# Antibody design against a RelE/ParE family protein

The target is a RelE/ParE family plasmid stabilization system protein from Enterocloster asparagiformis.

Target sequence: MFKLDYAPRAMDDLARMKDFITSRHGADVAQKSLRRITTSARRLERFPEEGPSLAGLINISTDYRYLYVRPNYLFYRIEGNCVKIVRVLNEKQDIYNILFGLSTVTDEDPI

Starting Fv, numbered sequentially along VH and VL: VH: EVQLQQSGPELEKPGASVKISCKASGYDITSYFMNWVKQSNGKSLEWIGNIIPSLGSISYNQKFKGRATLTVDKSSSTAYMQLKSLTSEDSAVYYCARMQVLPRRMDYWGQGTTLTVSS VL: DIQMTQSPASLSASVGETVTITCRASKNVYNALAWYQQKQGKSPQLLVYNAATLAEGVPSRFSGSGSGTQFSLKINSLQPEDFGSYYCQHYVNRLITFGGGTKLEIK

Predicted complex (target, then binder):
């Protein structure tokens, strides 16, 4: 099985998401949303290639893969025998600008 | 509000070229894919290709590669699709459609441009 | 290249019935699939993306399902405004392909 690891920025993403959802919908909804994300991430310990390659969508060199856990995207990469969760972003955010620093829209940090 | 306004109907002869425009308003045209889609006989939808200037990415359907050219004029916020070496099989309605990189969905469509190719 | 096979090509149904339209991909498209509705004389409009997520403003009687190579669009309690054509579309990679379409006629 692969080792699952969360990058510091991904932990920040989850914390901001928890706070945002709690303020709008309450703590129970926030915990359910976080659990759906962490459950999906744990599947990557056994099935690291479950998510499609991000490089297949555009002409940018990257080793990122992603899972859709509505309404969020979980971005990760495979490093040897480790799956590293790099970001967790909402589908309404400017994801490619956030991931790759592509300018021209308001930068929306993870909430 | 997001709007995509396409140029008017085109009538052309076989062998000619046509350039269809799609003026975008309400967003930054450089930050989204602009797709082009052909609809024949009011039914079949065929993807021609797309362009996103901020990523320097242009992709074409193999069927149209070499005949279609996609460009964007950032200053006028207008996307263009040029189709050369026209035949009667190119008679169709052509749509532009905006799409985010993720989630990939064509959420706004132009009104369509009718191209008629006849001798 | 990934082929999308949509069925049926045409369908007639009465108001209030439930209909299902299917779409098969020749290769795994994961959940990278959208459904569009096109009413006569109009541009296509997005109904569903990521296989099962309803676009904003789409009535809940529409639902999408499936993953991998088999997908369905279900319309519960068909309404007169639902007639028109329906198309599936994959976007798993840079190349985009539409299904052949399903014309839905209300009896």
């Amino acid at each position: 099985m692969f080792k699952l690891d969360y990058a510091p920025r991904a932990m920040d993403d989850l914390a901001r998401m928890k706070d945002f959802i709690t303020s709008r919908h309450g703590a129970d909804v926030a915990q359910k949303s976080l659990r759906r994300i962490t459950t999906s991430a744990r599947r990557l310990e056994r099935f690291p290639e479950e998510g499609p390659s991000l490089a297949g969508l555009i002409n940018i060199s990257t080793d990122y893969r992603y899972l859709y856990v509505r309404p969020n995207y979980l971005f990760y990469r495979i490093e040897g025998n480790c799956v590293k969760i790099v970001r967790v972003l909402n589908e309404k955010q400017d994801i490619y600008n956030i991931l790759f620093g592509l300018s021209t829209v308001t930068d929306e940090d993870p909430i | 509000e997001v709007q995509l306004q396409q140029s008017g109907p085109e009538l052309e002869k076989p062998g000619a070229s046509v350039k269809i425009s799609c003026k975008a308003s309400g967003y930054d045209i450089t930050s989204y894919f602009m797709n082009w889609v052909k609809q024949s006989n009011g039914k079949s939808l065929e993807w021609i290709g797309n362009i996103i200037p901020s990523l320097g990415s242009i992709s074409y359907n193999q069927k149209f590669k070499g005949r279609a050219t996609l460009t964007v004029d950032k200053s006028s916020s207008t996307a263009y699709m040029q189709l050369k070496s026209l035949t009667s099989e190119d008679s169709a309605v052509y749509y532009c459609a905006r799409m985010q990189v993720l989630p990939r969905r064509m959420d706004y469509w132009g009104q369509g441009t009718t191209l008629t190719v006849s001798s | 290249d990934i082929q999308m096979t949509q069925s049926p090509a045409s369908l007639s149904a009465s108001v209030g019935e439930t209909v299902t339209i299917t779409c098969r991909a020749s290769k795994n498209v994961y959940n990278a699939l959208a459904w569009y509705q096109q009413k006569q004389g109009k541009s296509p409009q997005l109904l569903v993306y990521n296989a099962a997520t309803l676009a904003e403003g789409v009535p809940s009687r529409f639902s999408g399902s499936g993953s991998g190579t088999q997908f369905s669009l279900k319309i519960n309690s068909l309404q007169p405004e639902d007639f028109g054509s329906y198309y599936c579309q994959h976007y798993v990679n840079r190349l985009i392909t539409f299904g052949g379409g399903t014309k839905l006629e209300i009896k």

All structures and binding effects here are computed estimates, untested by experiment.

## Round 1

Q: How do VH D28N with VL Y30E and T53N rate: helpful, harmful or neutral?

A: Harmful, by prediction. In CDR-L1, VL Tyr30 rests against the target's Glu50–Gly51–Pro52 loop, whereas glutamate finds no steady partner, perhaps repelled by Glu50. VL Asn53 adds a hydrogen bond to target Arg70, and VH position 28 gives up only a marginal contact.

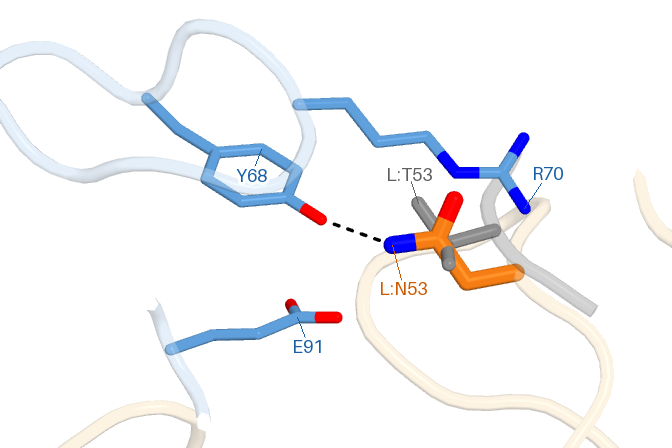
VL T53N near target Tyr68, Arg70 and Glu91, with old side chains gray, new ones orange and target residues blue. Only one of the repeated predictions is pictured each time, with dashes for its possible hydrogen bonds; the description keeps to bonds found in a majority of the models.

## Round 2

Q: Do VH S31R, I52L and R105K with VL A52D weaken or strengthen the grip?

A: They strengthen the predicted grip, and all carry forward. VH Arg31 in CDR-H1 turns a glancing contact into salt bridges with target Asp94 and Glu108. Two previously idle positions also engage: VL Asp52 pairs with target Arg70, and VH Leu52 packs against target Tyr96. VH position 105 stays uninvolved. Complementary charge and added packing plausibly share the credit.

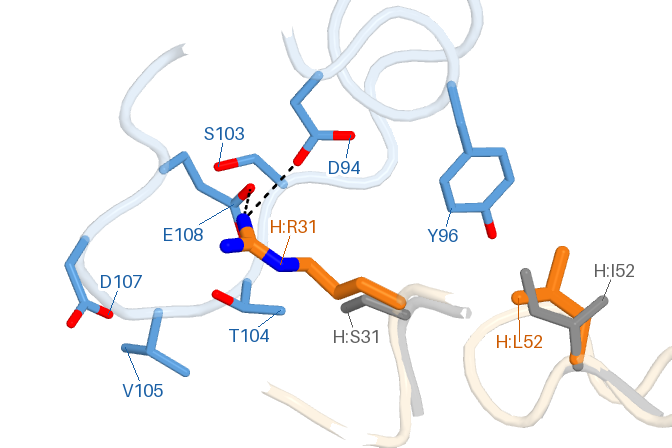
VH S31R and I52L near target Asp94, Tyr96 and Glu108.

## Round 3

Q: Suppose VH L55I and VL Y30V, V92W and N93S are introduced. Is binding predicted to drop?

A: Yes, sharply. VL Val30 loses the loop that tyrosine covers, probably for lack of reach. VL Trp92 picks up target Pro52, VH Ile55 adds target Ile58, and VL position 93 remains marginal, but VH Leu102 slips off target Leu57.

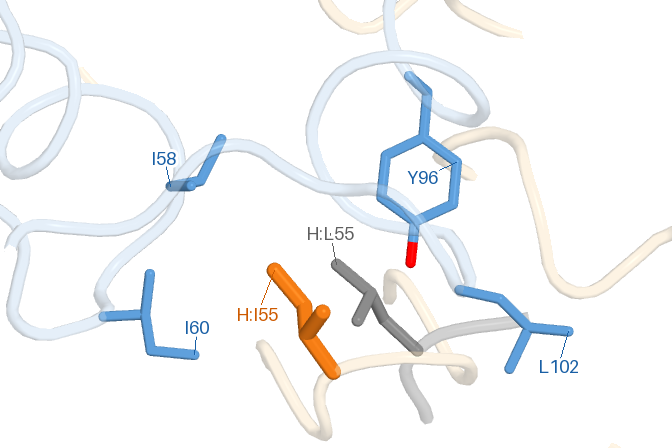
VH L55I near target Ile58, Ile60 and Tyr96.

## Round 4

Q: Do VL Y30F, Y49E and N93G favor binding or disfavor it?

A: They strongly disfavor it in the model. VL framework residue Tyr49 hydrogen-bonds to target Glu91, so glutamate here replaces a donor with a probably repulsive like charge. VL Phe30 retains only target Glu50, while VL Gly93 remains peripheral.

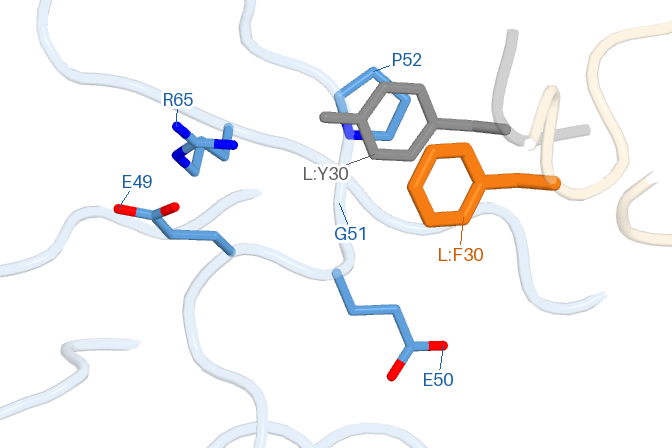
VL Y30F near target Glu50, Gly51 and Pro52.

## Round 5

Q: Would one expect VH S54L, Q100R, P103I and R104E to bind less well than the best design so far?

A: Yes, weaker binding is expected. In CDR-H3, VH Arg100 gains hydrogen bonds to the target's Glu91–Gln93 backbone, and VH Ile103 reaches Glu91. However, VH Leu54 and Glu104 forfeit hydrogen bonds to target Tyr96 and Leu57, respectively. VH Leu102 also leaves target Tyr66 and Tyr73, suggesting that the loop sits less well.

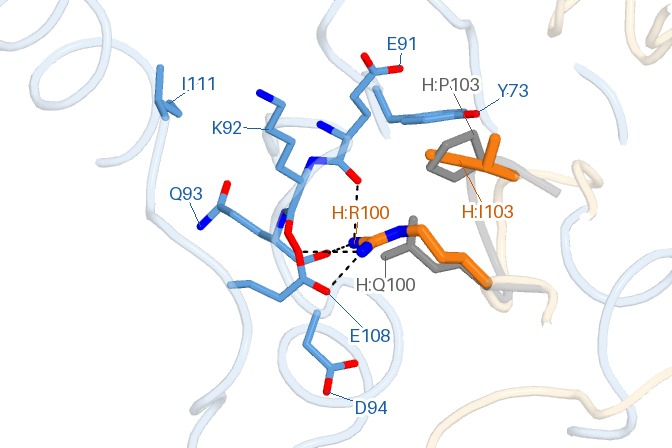
VH Q100R and P103I near target Tyr73, Glu91 and Lys92.

## Round 6

Q: Do VH F33V with VL Y49V, N50K and T53M help, hurt or change nothing?

A: They hurt the prediction badly. No reliable bound structure emerges, so the new contacts are unknown. The substitutions shrink the ring that meets target Ile58 and replace VL side chains that hydrogen-bond to target Glu91, Tyr73 and Arg70.

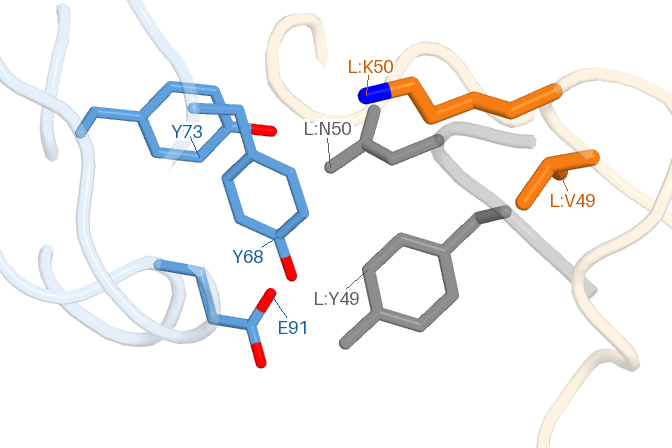
VL N50K and Y49V with target Tyr68, Tyr73 and Glu91.

## Round 7

Q: Is the hold tighter or looser with VH S54M and L55I plus VL Y49E?

A: Far looser, by prediction, and the binding geometry is uncertain. Both CDR-H2 substitutions alter residues that touch target Tyr96. VL Glu49 may again repel target Glu91, though its effect cannot be separated out.

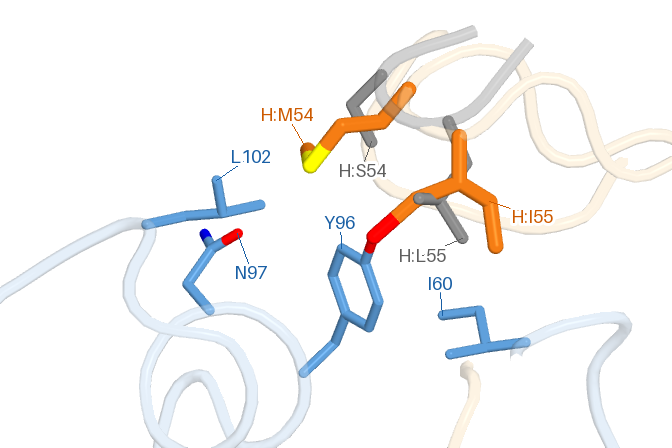
VH L55I and S54M with target Ile60 and Tyr96.

## Round 8

Q: Assume VH S54V and V101L with VL V92Q and R94L. Does predicted binding fall?

A: Yes. In CDR-L3, VL Leu94 keeps arginine's backbone hydrogen bond to target Gly56 but loses Asn59. VH Val54 cannot supply serine's hydrogen bond to target Tyr96. VH Leu101 adds packing against target Ile58, apparently without compensating, and VL position 92 stays marginal.

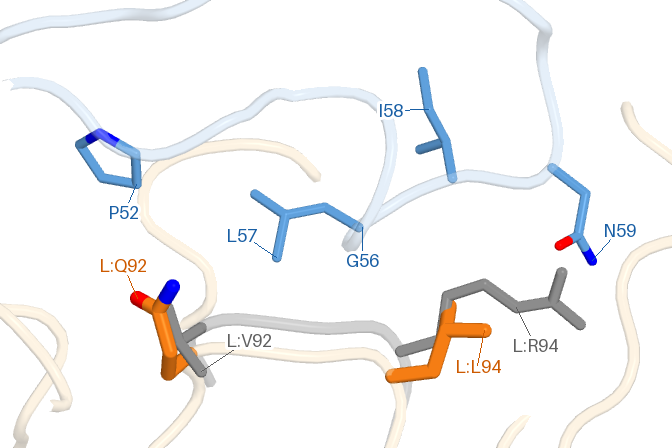
VL R94L and V92Q near target Gly56, Leu57 and Asn59.

## Round 9

Q: Are VH R31Y and Q100N with VL Y91I and N93W favorable or unfavorable?

A: Unfavorable, in the model. Neutral VH Tyr31 loses arginine's salt bridges to target Asp94 and Glu108, the likeliest cost. The other substituted positions make little contact before or after.

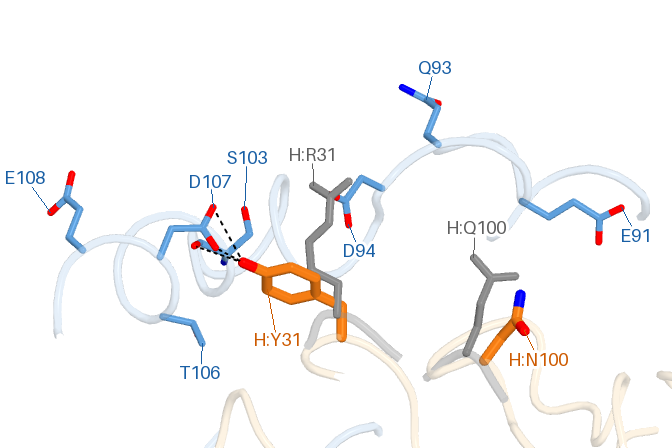
VH R31Y and Q100N near target Glu91, Asp94 and Glu108.

## Round 10

Q: Should we anticipate poorer binding from VH S54R with VL Y30T and N50F?

A: Yes, poorer binding is predicted. VL Phe50 packs against target Tyr66, Tyr68 and Tyr73 but sacrifices asparagine's hydrogen bond to Tyr73. VH Arg54 likewise touches target Tyr96 without serine's hydrogen bond, and the short VL Thr30 loses the target loop around Pro52.

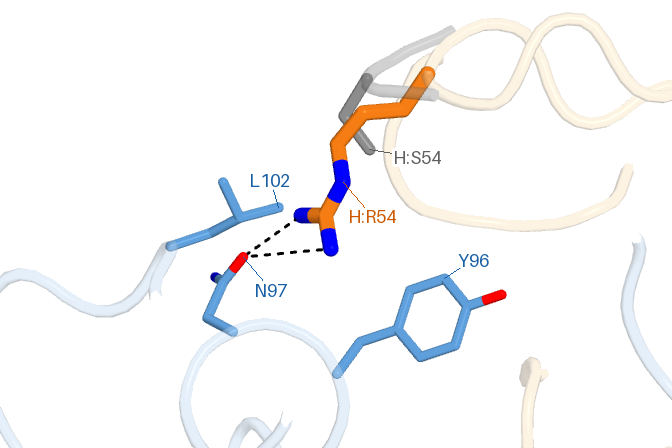
VH S54R near target Tyr96, Asn97 and Leu102.

## Round 11

Q: How would you rate VH L55V, L102I and P103Y with VL T53V?

A: Very harmful, by prediction, with no dependable bound pose. VH Leu102 normally nestles among target Leu57, Tyr66, Tyr73 and Phe75. Isoleucine branches closer to the backbone and may fit poorly, especially with its neighboring proline replaced. VL Val53 also cannot hydrogen-bond to target Arg70, and VH Val55 has less reach toward target Tyr96.

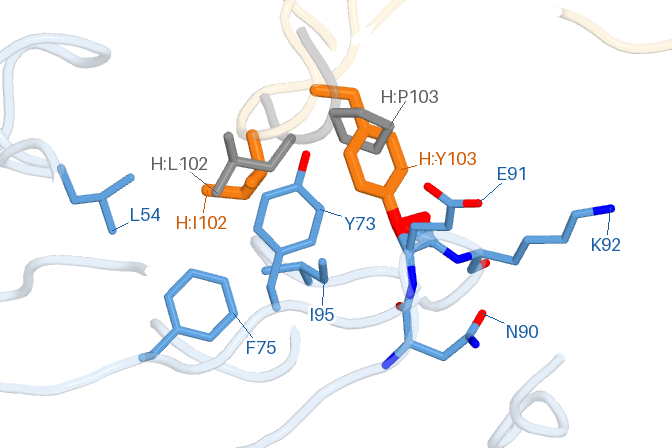
VH L102I and P103Y with target Tyr73, Phe75 and Ile95.

## Round 12

Q: Do VH S54K and Q100Y with VL Y30H and Y91F strengthen or weaken the grip?

A: They weaken the modeled grip. VH Lys54 loses target Tyr96, and VH Tyr100 finds no partner. Yet VL His30 keeps target Pro52 and hydrogen-bonds to the Glu50 backbone, while VL Phe91 packs more closely against target Leu57. These mixed contacts do not clearly explain the decline.

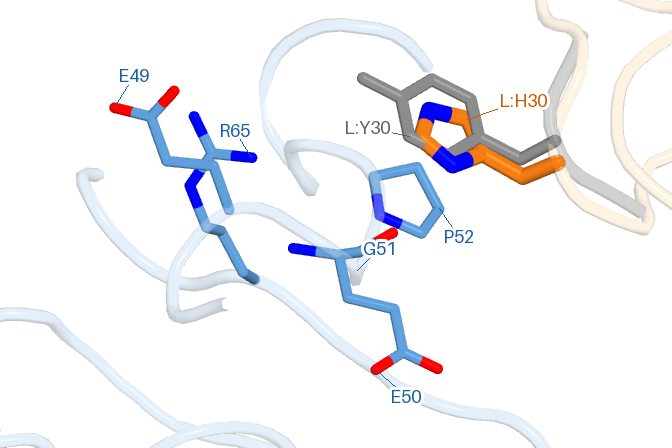
VL Y30H near target Glu50, Gly51 and Pro52.

## Round 13

Q: With VH R104P and VL T53N and N93D in place, is binding predicted to drop?

A: No, it is predicted to rise, and this becomes the best design so far. VH Pro104 gives up arginine's hydrogen bond to target Leu57 but still packs there, possibly stiffening CDR-H3. VL Asn53 shifts that position's hydrogen bond from target Arg70 to Tyr68. VL Asp93, replacing a barely engaged residue, makes a backbone hydrogen bond with target Gly56. T53N also appears in the unsuccessful round 1, so the accompanying substitutions matter.

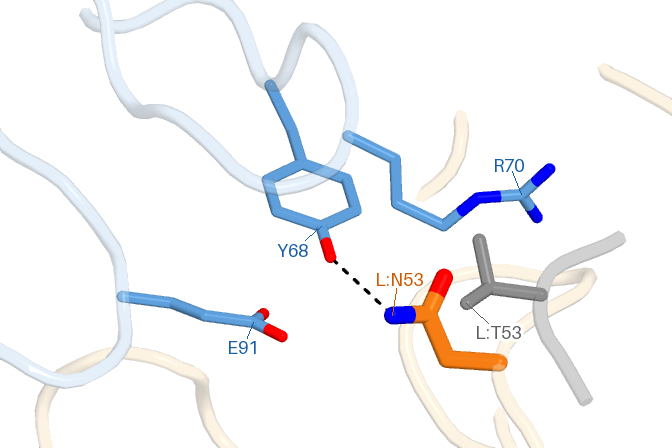
VL T53N near target Tyr68, Arg70 and Glu91.

## Round 14

Q: Does combining VH F33V and L55Y with VL Y91W and D93N favor binding?

A: It disfavors predicted binding. VH Val33 largely loses phenylalanine's packing against target Leu57 and Ile58, and VH Tyr55 also leaves Ile58. VL Trp91 engages both target residues, apparently without making up the difference. VL Asn93 preserves the backbone bond to target Gly56.

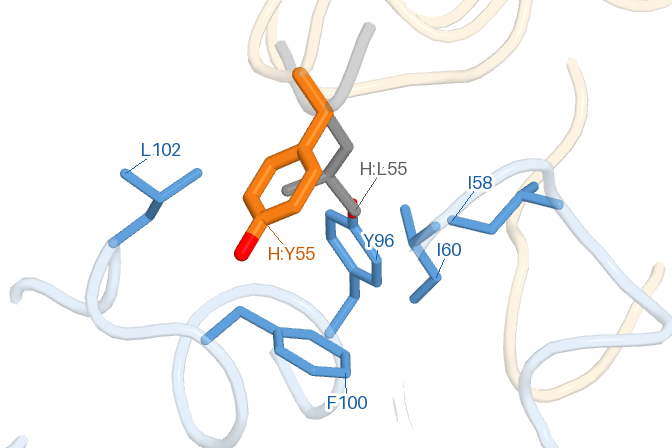
VH L55Y near target Ile58, Tyr96 and Phe100.

## Round 15

Q: Would one expect VH R31Q, L102V and P104W to trail the best design so far?

A: Yes, much weaker binding is expected. VH Gln31 loses the salt bridge to target Asp94, and the shorter VH Val102 no longer reaches target Leu57 or Phe75. VH Trp104 adds target Leu54 and Tyr66, but that seems a poor exchange.

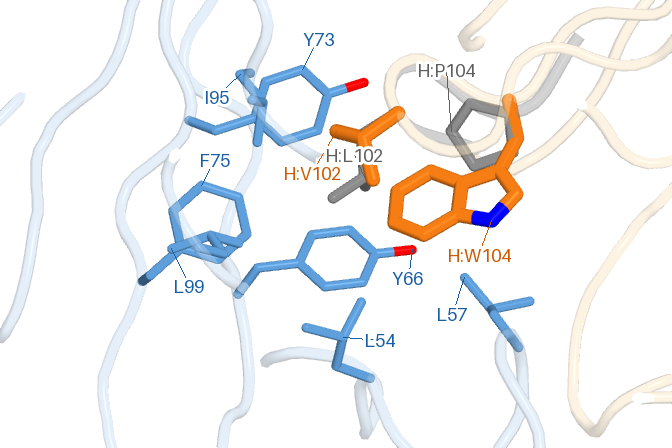
VH L102V and P104W near target Leu57, Tyr66 and Phe75.

## Round 16

Q: Are VH S54G with VL N31V, Y91L and L95V helpful, harmful or neutral?

A: Helpful, by prediction, and all carry forward. VL Val31 and Leu91 turn glancing contacts into nonpolar packing against target Tyr68 and Leu57, respectively. VL position 95 stays uninvolved. VH Gly54 drops serine's hydrogen bond to target Tyr96, so that bond appears dispensable, and its loss alone may not explain the earlier setbacks.

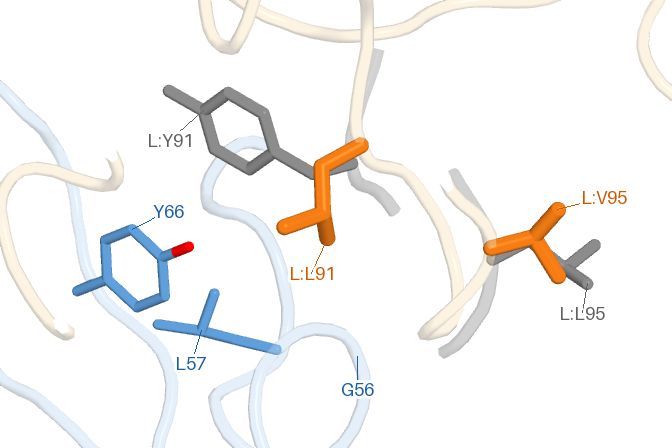
VL Y91L and L95V near target Gly56, Leu57 and Tyr66.

## Round 17

Q: Do VH R31Y and Q100N with VL N53Y loosen or tighten the hold?

A: They greatly loosen the predicted hold. VH Tyr31 touches target Asp94 without arginine's salt bridge, and VL Tyr53 packs against target Tyr68 without asparagine's hydrogen bond. VH Asn100 makes no steady contact, and VL Val31 loses Tyr68. Ring packing seems not to replace the polar pairings.

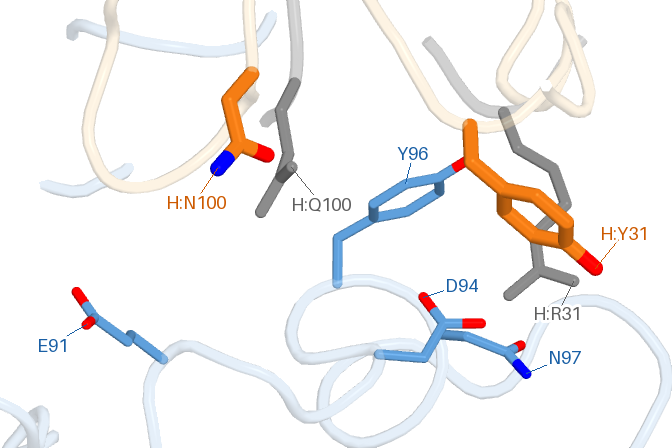
VH R31Y and Q100N near target Glu91, Asp94 and Tyr96.

## What this target wants

The best design overall combines rounds 2, 13 and 16. Its predicted binding is far better than the starting design's, and its interface is modeled with confidence.

Final sequence: VH: EVQLQQSGPELEKPGASVKISCKASGYDITRYFMNWVKQSNGKSLEWIGNILPGLGSISYNQKFKGRATLTVDKSSSTAYMQLKSLTSEDSAVYYCARMQVLPPKMDYWGQGTTLTVSS VL: DIQMTQSPASLSASVGETVTITCRASKNVYVALAWYQQKQGKSPQLLVYNADNLAEGVPSRFSGSGSGTQFSLKINSLQPEDFGSYYCQHLVDRVITFGGGTKLEIK

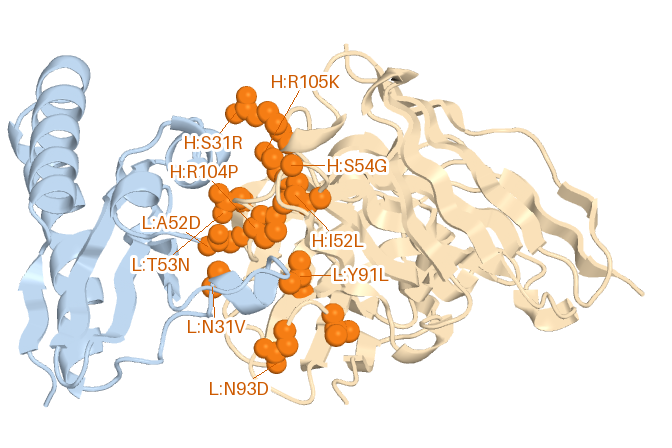
The final complex, with the target pale blue, the binder pale orange and side chains that differ from the start as orange spheres.

Because substitutions come in groups, preferences at single positions are inferences. The predictions favor a nonpolar center, with VH Leu102 against target Leu57, Ile95 and the strand residues Tyr66, Tyr73 and Phe75. VH Phe33 and VL Leu91 help cover target Leu57, while VH Leu52, Leu55 and Val101 meet the helical Tyr96. VL Tyr30 and Val31 pack against target Pro52 and Tyr68, respectively.

Around that center, they favor matched charges: VH Arg31 opposite target Asp94, and VL Asp52 opposite target Arg70. Hydrogen-bonding side chains suit VL positions 49, 50 and 53, facing target Glu91, Tyr73 and Tyr68, while VL Asp93 and Arg94 hold target Gly56 through their backbones.

The predictions argue against an acid at VL position 49, a neutral residue at VH position 31, anything larger than serine at VH position 54, and β-branched residues at VH positions 33, 55 or 102. Every design that replaces VL Tyr30 also fares worse, and extra contacts from large rings are no guarantee of better predicted binding.